# Editing a nanobody against a DUF3168 domain-containing protein

Target, a DUF3168 domain-containing protein: MSAIVDQSGWLQTRIVGLLKAGATAAADRIYCPVPPAAKFPYVSIGDVQVINQRFECLQGAEYFVTVHAWSRERSKLEIRSLGKQITALLDDADISDGEVSVNTCEIDNSQYIDDPDGNTFHAALTFHVLTD

Starting nanobody, numbered sequentially along the chain: QVQLVESGGGLVQAGDSLRLSCAASGRTSNIVAVGWFRQAPGKERERVASIWTFTGSTDYADSVKGRFTISRDNAKRTLYLQMNTLKPEDTAVYYCAAKRLLRWSYWGQGTQVTVSS

Folding the sequences together gives this model.
């Protein structure tokens, strides 16, 4: 009996691939996990939150995944631009492939945060994903 | 949906120049690149030039480097291909295309370019 669907590993890998293919200001610096001494700007993929389905008719699953962008460009124009690019790439995107069918992928929340060191700027972009 | 309409094709002599235009309309979310492709009779379609949406970086096929220039006007939602020093081997149907995520999903109807000796 396999009543619980967990495609979180697929989702992380898929988002990394799409972000690289989109050629954002982070280029290929899309990490899960972040290597030591990562060069800025870069993107990291946060943990995928899997919402357990307990309703009788659901065949897929519900996920929240946060995409984190990091910049040290002093004007903050880089972090804002990178956040906008990630959102434009993934919001309302058909991210399905031959293995997983995705119903929706939508931005849920966007936060821009200054790190305490005053030198690092952070965008936290949370996407809501429903698979079939 | 993105709709793409090419114009500017025609019959020219070797050495001449042409400028192709592509007007884009409709929804452009998730478009990561736009570009020009061409298909000569009896050959497979090939990429001629492309522009990446976020960075503006350009790529060219080796056969057209130095002769063709791709550009865009975002305010007019128009893509251009300036074709200089045309050769008979440039004869083809030229297509405007847009890449959604991983795939070149949107295509214009094509415009014929014929270069005579």
């Amino acid at each position: 009996m396999s009543a619980i669907v967990d495609q979180s590993g697929w989702l992380q890998t898929r988002i990394v691939g799409l972000l690289k293919a989109g050629a954002t200001a982070a280029a290929d610096r899309i990490y899960c996990p972040v290597p030591p001494a990562a060069k800025f700007p870069y993107v990291s993929i946060g943990d995928v939150q899997v919402i357990n389905q307990r309703f009788e008719c659901l065949q897929g699953a519900e996920y929240f995944v946060t995409v984190h962008a990091w910049s040290r460009e002093r004007s903050k124009l880089e972090i804002r631009s990178l956040g906008k690019q990630i959102t434009a790439l993934l919001d309302d995107a058909d991210i399905s492939d031959g293995e997983v069918s995705v119903n929706t992928c939508e931005i849920d929340n966007s936060q821009y945060i200054d790190d305490p060191d005053g030198n690092t700027f952070h965008a936290a972009l949370t996407f809501h994903v429903l698979t079939d | 949906q993105v709709q793409l309409v090419e114009s500017g094709g025609g019959l020219v002599q070797a050495g001449d120049s042409l400028r192709l235009s592509c007007a884009a309309s409709g929804r452009t979310s998730n478009i990561v690149a736009v570009g020009w492709f061409r298909q000569a009779p009896g050959k497979e379609r090939e990429r001629v030039a492309s522009i990446w949406t976020f960075t503006g970086s350009t790529d060219y096929a080796d056969s057209v480097k130095g002769r063709f220039t791709i550009s865009r006007d975002n305010a007019k939602r128009t893509l251009y291909l300036q074709m200089n020093t045309l050769k008979p081997e440039d004869t083809a149907v030229y297509y405007c295309a847009a890449k959604r995520l991983l795939r070149w999903s949107y295509w214009g109807q094509g415009t014929q370019v014929t270069v005579s000796s």

Every structure and binding outcome here is a computed prediction, and none has been measured.

## Candidate 1

Q: Is the nanobody with Asn30→Lys + Arg100→His predicted to bind the target worse?

A: No, about equally, and the starting design remains the parent sequence. In CDR1, Asn30 hydrogen-bonds to the target backbone at Ala88, Leu89 and Asp91. Lysine keeps bonds to Ala88 and Asp91 and rests against Ala88, Leu89 and Ala93. In CDR3, Arg100 only grazes target residues Asp92 to Asp94, and histidine makes no lasting contact.

Elsewhere, nanobody Arg27 loses its salt bridge to target Asp92, and nanobody Leu101 loses contact with target Leu89. Lysine's added packing may compensate, but the two edits cannot be judged separately.

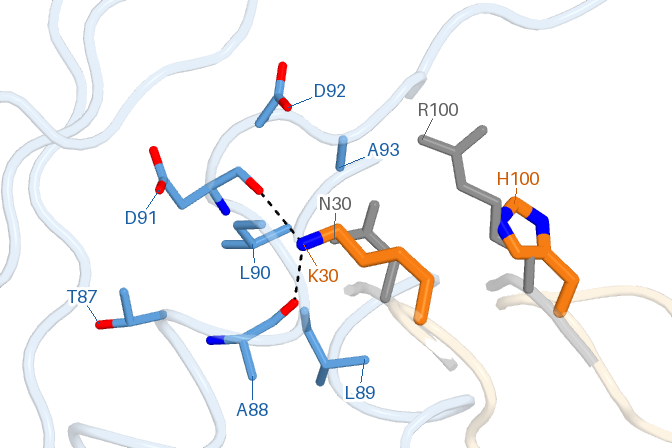
Asn30→Lys + Arg100→His near target residues Thr87 to Ala93, with old side chains gray, new ones orange and the target blue. In every panel, a dashed line is a polar contact in that particular model; the description keeps to bonds found in a majority of the models.

## Candidate 2

Q: Is Arg27→Asn a predicted gain, loss or neutral change for binding?

A: A large loss. Arg27, in CDR1, forms a salt bridge with Asp92 in a target loop, whereas the variant has no reliable placement on the target. Asparagine is shorter and uncharged, so it cannot form that ion pair. Since candidate 1 holds up without the bridge, though, arginine may contribute something more.

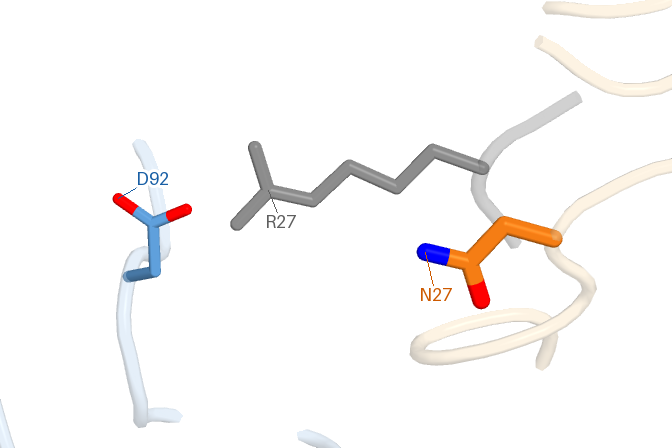
Arg27→Asn beside target Asp92.

## Candidate 3

Q: What does Val34→Met do to the nanobody's predicted binding strength?

A: It falls sharply, and no dependable complex emerges. Val34, at the end of CDR1, has no regular contact with the target, so contacts do not explain this. The position usually faces a nanobody's core, where a longer methionine could disturb the support for the binding loops.

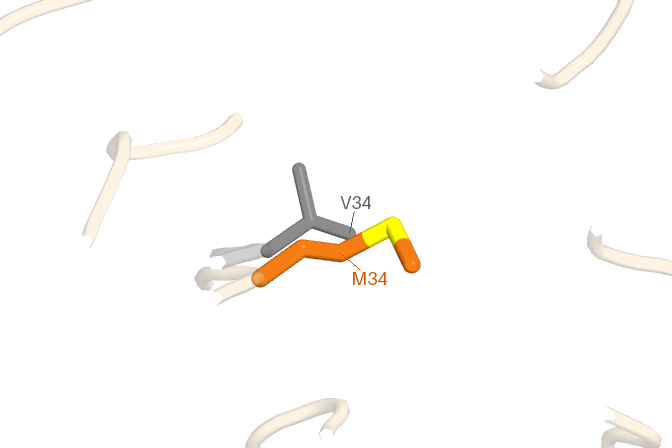
Val34→Met, with no target residue close enough to draw.

## Candidate 4

Q: Should we expect weaker binding from Arg100→Asp + Leu102→Trp in CDR3?

A: Yes, much weaker, with the binding position left uncertain. Arg100 lies by the target loop carrying Asp92 and Asp94, which could repel an aspartate. Leu102 sits against Leu18 on a target helix, where a bulky tryptophan may not fit. Either edit could be responsible.

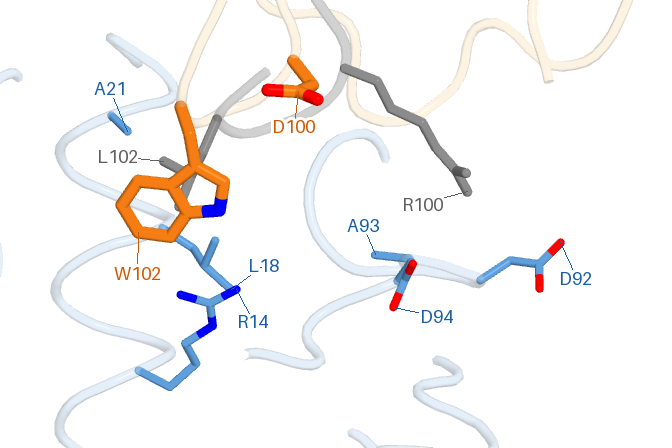
Arg100→Asp + Leu102→Trp with target Arg14, Leu18, Ala21 and Asp92 to Asp94.

## Candidate 5

Q: How would you label the predicted effect of Ser29→Tyr + Phe54→Met: gain, loss or neutral?

A: Loss, and a heavy one, with no convincing binding mode. Ser29 in CDR1 just brushes target Ala88, and tyrosine might crowd that spot. Phe54 in CDR2 nestles among target Gly22, Thr24, Gln85, Ala88 and Leu89. Methionine is also hydrophobic but lacks the broad, rigid ring. This pair alone cannot tell us which change matters.

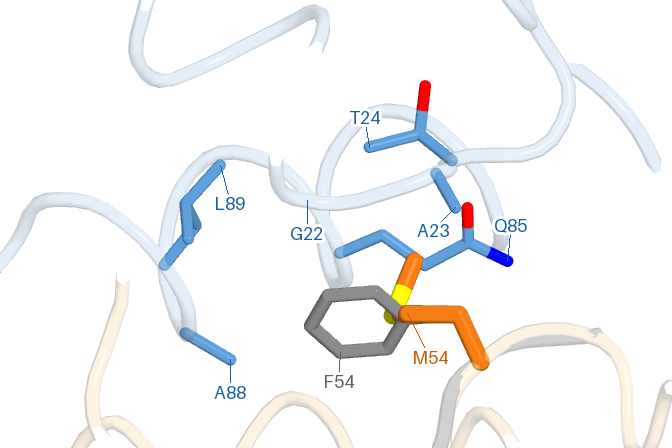
Phe54→Met laid onto the parent's pose, near target Gly22 to Thr24, Gln85, Ala88 and Leu89.

## Candidate 6

Q: Identify the predicted impact of Arg27→Lys + Arg100→Leu on the nanobody's binding strength.

A: It decreases greatly, and the nanobody cannot be placed with confidence. Lysine retains the charge that Arg27 offers target Asp92, but not the flat guanidinium group that can donate several hydrogen bonds. Leucine replaces the lightly touching Arg100 with a greasy side chain beside the same acidic loop. Both are plausible costs, and neither is isolated.

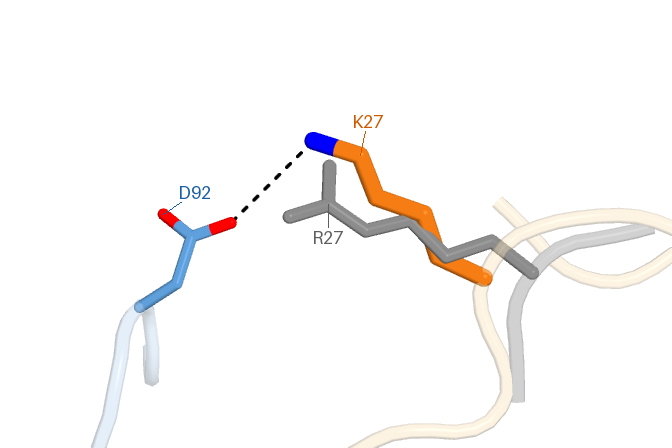
Arg27→Lys beside target Asp92.

## Candidate 7

Q: Is the Leu102→Ala nanobody likely to bind worse in the prediction?

A: Yes, far worse. Leu102 makes a hydrophobic contact with target Leu18, while the alanine variant finds no well-defined position. A lone methyl group is probably too short to reach that helix. Because this edit stands alone, we can say that the leucine side chain matters to the modelled complex.

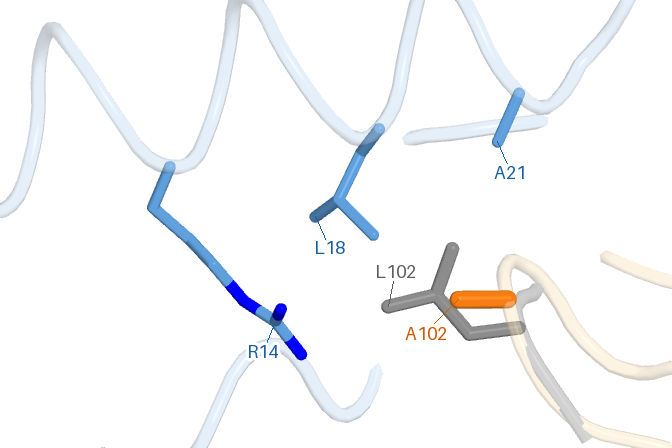
Leu102→Ala facing target Arg14, Leu18 and Ala21.

## Candidate 8

Q: Gain, loss or neutral: what is the binding forecast for Asn30→Val + Phe54→Ser?

A: A major loss, leaving no trustworthy complex. Asn30 bonds to the target backbone where the helix bearing Ala88 and Leu89 gives way to a loop, and valine's side chain cannot hydrogen-bond. Serine, meanwhile, removes the Phe54 ring that covers those same helix residues. Two likely anchors change together, so the blame cannot be divided.

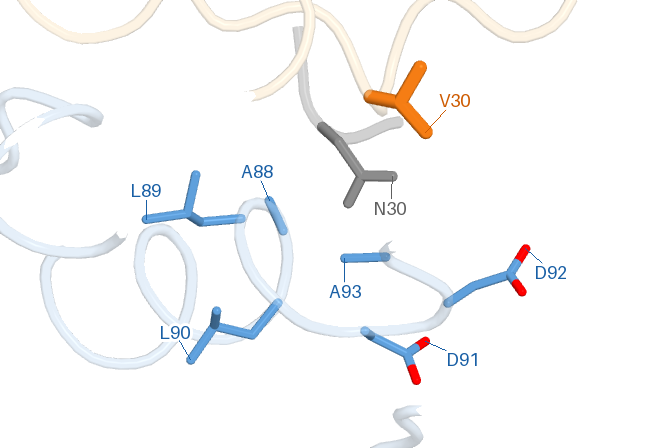
Asn30→Val laid onto the parent's pose, beside target residues Ala88 to Ala93.

## Candidate 9

Q: How does Phe54→Met, by itself, affect predicted binding strength?

A: It drops steeply, and the docking is again uncertain. This edit is therefore enough to account for candidate 5, leaving Ser29→Tyr unjudged. Phe54 spans two parts of the target, Gly22 and Thr24 on one side and Gln85, Ala88 and Leu89 on the other. Hydrophobicity alone seems insufficient, and the ring's shape probably counts.

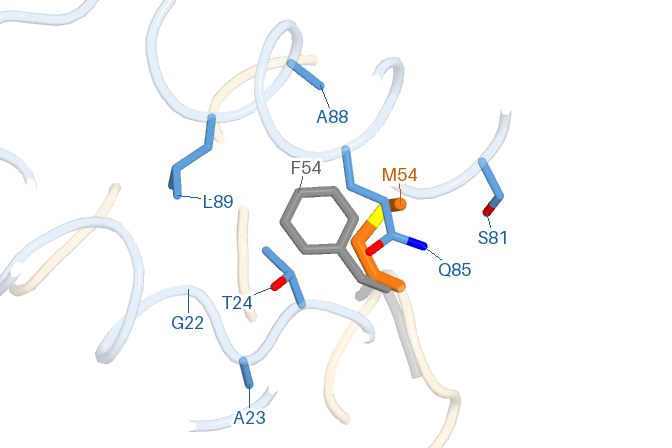
Phe54→Met laid onto the parent's pose, among target Gly22 to Thr24, Ser81, Gln85, Ala88 and Leu89.

## Candidate 10

Q: Is Leu101→Lys expected to weaken the nanobody's hold on the target?

A: Yes, greatly. Leu101 in CDR3 leans on target Leu89, and with lysine no credible bound arrangement appears. Candidate 1 loses that contact without an overall penalty, so the trouble may be the cost of placing a charged group against a nonpolar patch.

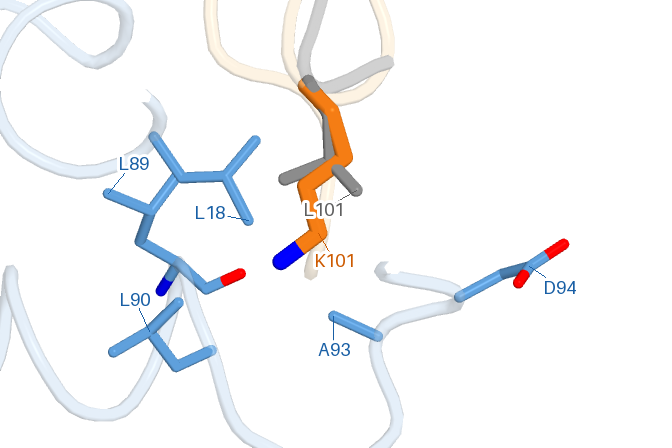
Leu101→Lys laid onto the parent's pose, with target Leu18, Leu89, Leu90, Ala93 and Asp94.

## Candidate 11

Q: Label Arg27→Tyr + Phe54→Gln as a gain, a loss or neutral for predicted binding.

A: A large loss, with the nanobody's placement unresolved. Tyrosine has no positive charge to replace the Arg27 pairing with target Asp92. Glutamine puts a polar amide where Phe54 covers target Ala88 and Leu89. This fits the single edits at both positions, although the share of each is unknown.

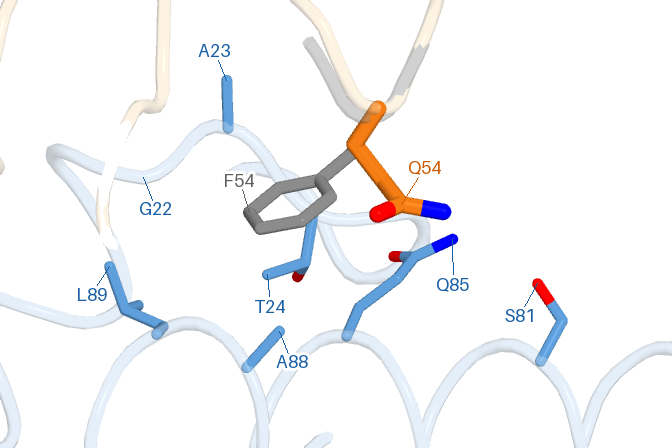
Phe54→Gln laid onto the parent's pose, near target Gly22 to Thr24, Ser81, Gln85, Ala88 and Leu89.

## Candidate 12

Q: What is the computed effect of Ser57→Ala + Arg100→Lys on the nanobody's binding strength?

A: It increases, and this becomes the parent sequence. Position 57 in CDR2 has no consistent target contact as serine or alanine. Lys100 gives up arginine's faint touch on target Asp92 to Asp94, while keeping a positive charge near that loop. Neither residue adds a contact that explains the gain, and neither can take the credit alone.

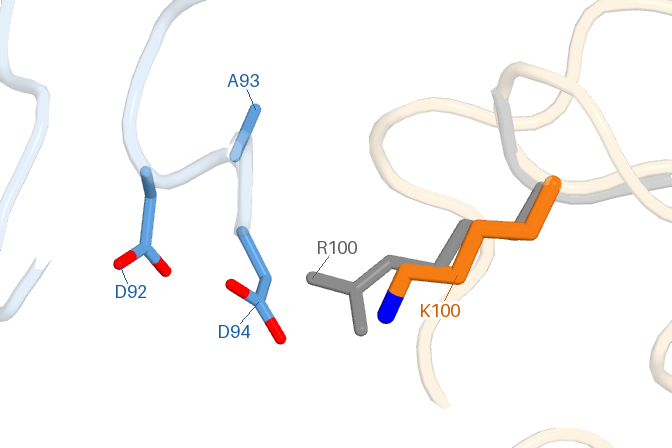
Arg100→Lys near target Asp92, Ala93 and Asp94.

## Candidate 13

Q: Is adding Thr28→Leu predicted to make the nanobody bind worse?

A: No, better, and it joins Ala57 and Lys100 in the new parent sequence. Neither threonine nor leucine at this CDR1 position touches the target steadily, so any benefit is presumably indirect. Leucine may help shape the loop that presents the nanobody's Arg27 and Asn30.

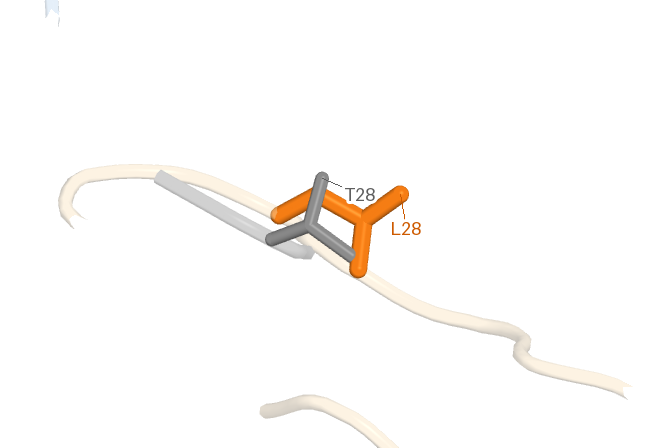
Thr28→Leu, with no target residue within drawing range.

## Candidate 14

Q: Does Val32→Tyr + Phe54→Pro count as a predicted gain, loss or neutral change in binding?

A: A severe loss, without a dependable binding mode. Val32 in CDR1 lies against target Gly22, whose lack of a side chain allows a close approach that tyrosine might obstruct. In this parent sequence, Phe54 contacts target Thr24, Gln85, Ala88 and Leu89. Proline removes the aromatic surface and constrains the CDR2 backbone. Either edit might suffice.

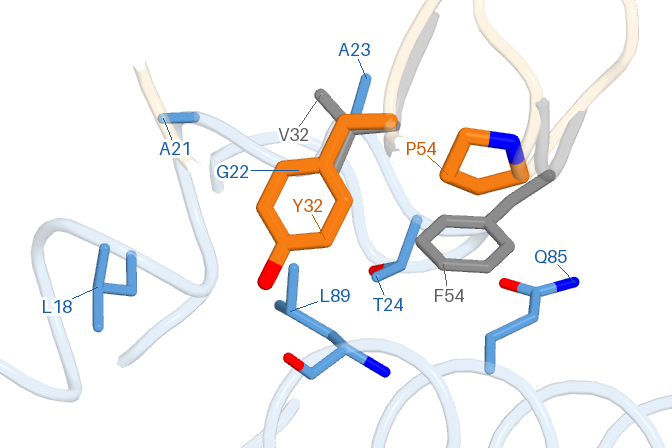
Val32→Tyr + Phe54→Pro laid onto the parent's pose, with target Leu18, Ala21 to Thr24, Gln85 and Leu89.

## Candidate 15

Q: Identify how Val32→Ser + Leu102→Trp changes the nanobody's expected binding strength.

A: It decreases markedly, and the complex becomes uncertain. Serine offers less nonpolar surface than Val32 to target Gly22, and tryptophan may be too large for the place of Leu102 against target Leu18. Both candidates carrying Trp102 fare badly, but each has a second edit, so the case against it remains suggestive.

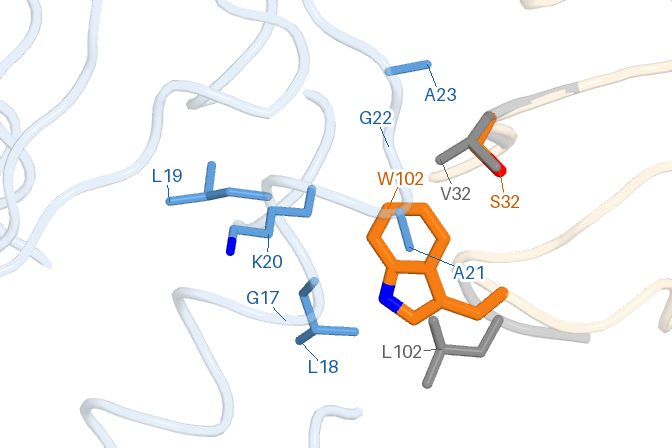
Val32→Ser + Leu102→Trp laid onto the parent's pose, along target residues Gly17 to Ala23.

## Candidate 16

Q: Do we expect the Leu28→Arg nanobody to bind the target worse?

A: Yes, worse, so leucine stays. Neither side chain makes sustained contact with the target. Nanobody Asn30 even regains a backbone-to-backbone hydrogen bond with target Ala88, present in the starting design, so the contacts do not explain the decline. Leucine outperforms both threonine and arginine here, perhaps because a nonpolar side chain better supports CDR1.

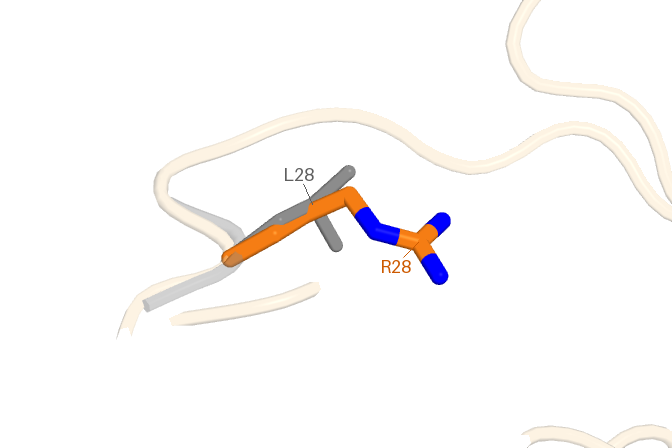
Leu28→Arg, with no target residue near enough to show.

## What the target wants

The best design carries Thr28→Leu + Ser57→Ala + Arg100→Lys. It has a confidently modelled interface and is predicted to bind far better than the starting nanobody.

Final sequence: QVQLVESGGGLVQAGDSLRLSCAASGRLSNIVAVGWFRQAPGKERERVASIWTFTGATDYADSVKGRFTISRDNAKRTLYLQMNTLKPEDTAVYYCAAKKLLRWSYWGQGTQVTVSS

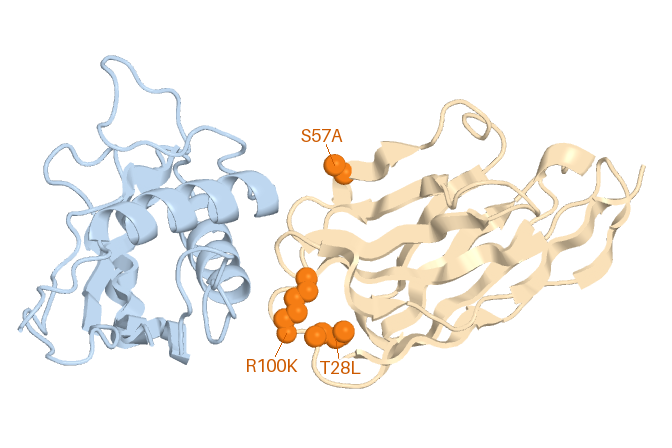
The final complex, with the target pale blue, the nanobody pale orange and the side chains changed from the start as orange spheres.

The predictions favor keeping the nanobody's original contact residues. Phe54 supplies an aromatic ring against target Thr24, Gln85, Ala88 and Leu89. Leu101 and Leu102 supply medium-sized hydrophobic side chains for target Leu89 and Leu18. Compact Val32 meets target Gly22, though it is never edited alone, and Trp52, never varied, rests on target Ala23.

On the polar side, they favor Arg27 opposite target Asp92, and a hydrogen-bond donor at nanobody position 30 for the target backbone around Ala88 to Asp91. Asparagine fills that role, and lysine is tolerated in one paired edit.

The predicted gains come from nanobody positions without steady target contact: leucine at 28, and Ala57 together with Lys100. The predictions argue against replacing the Phe54 ring or Arg27, putting lysine at 101, trimming Leu102 to alanine, or introducing Met34 or Arg28. With less certainty, they also discourage tryptophan at 102 and an acidic or greasy side chain at 100.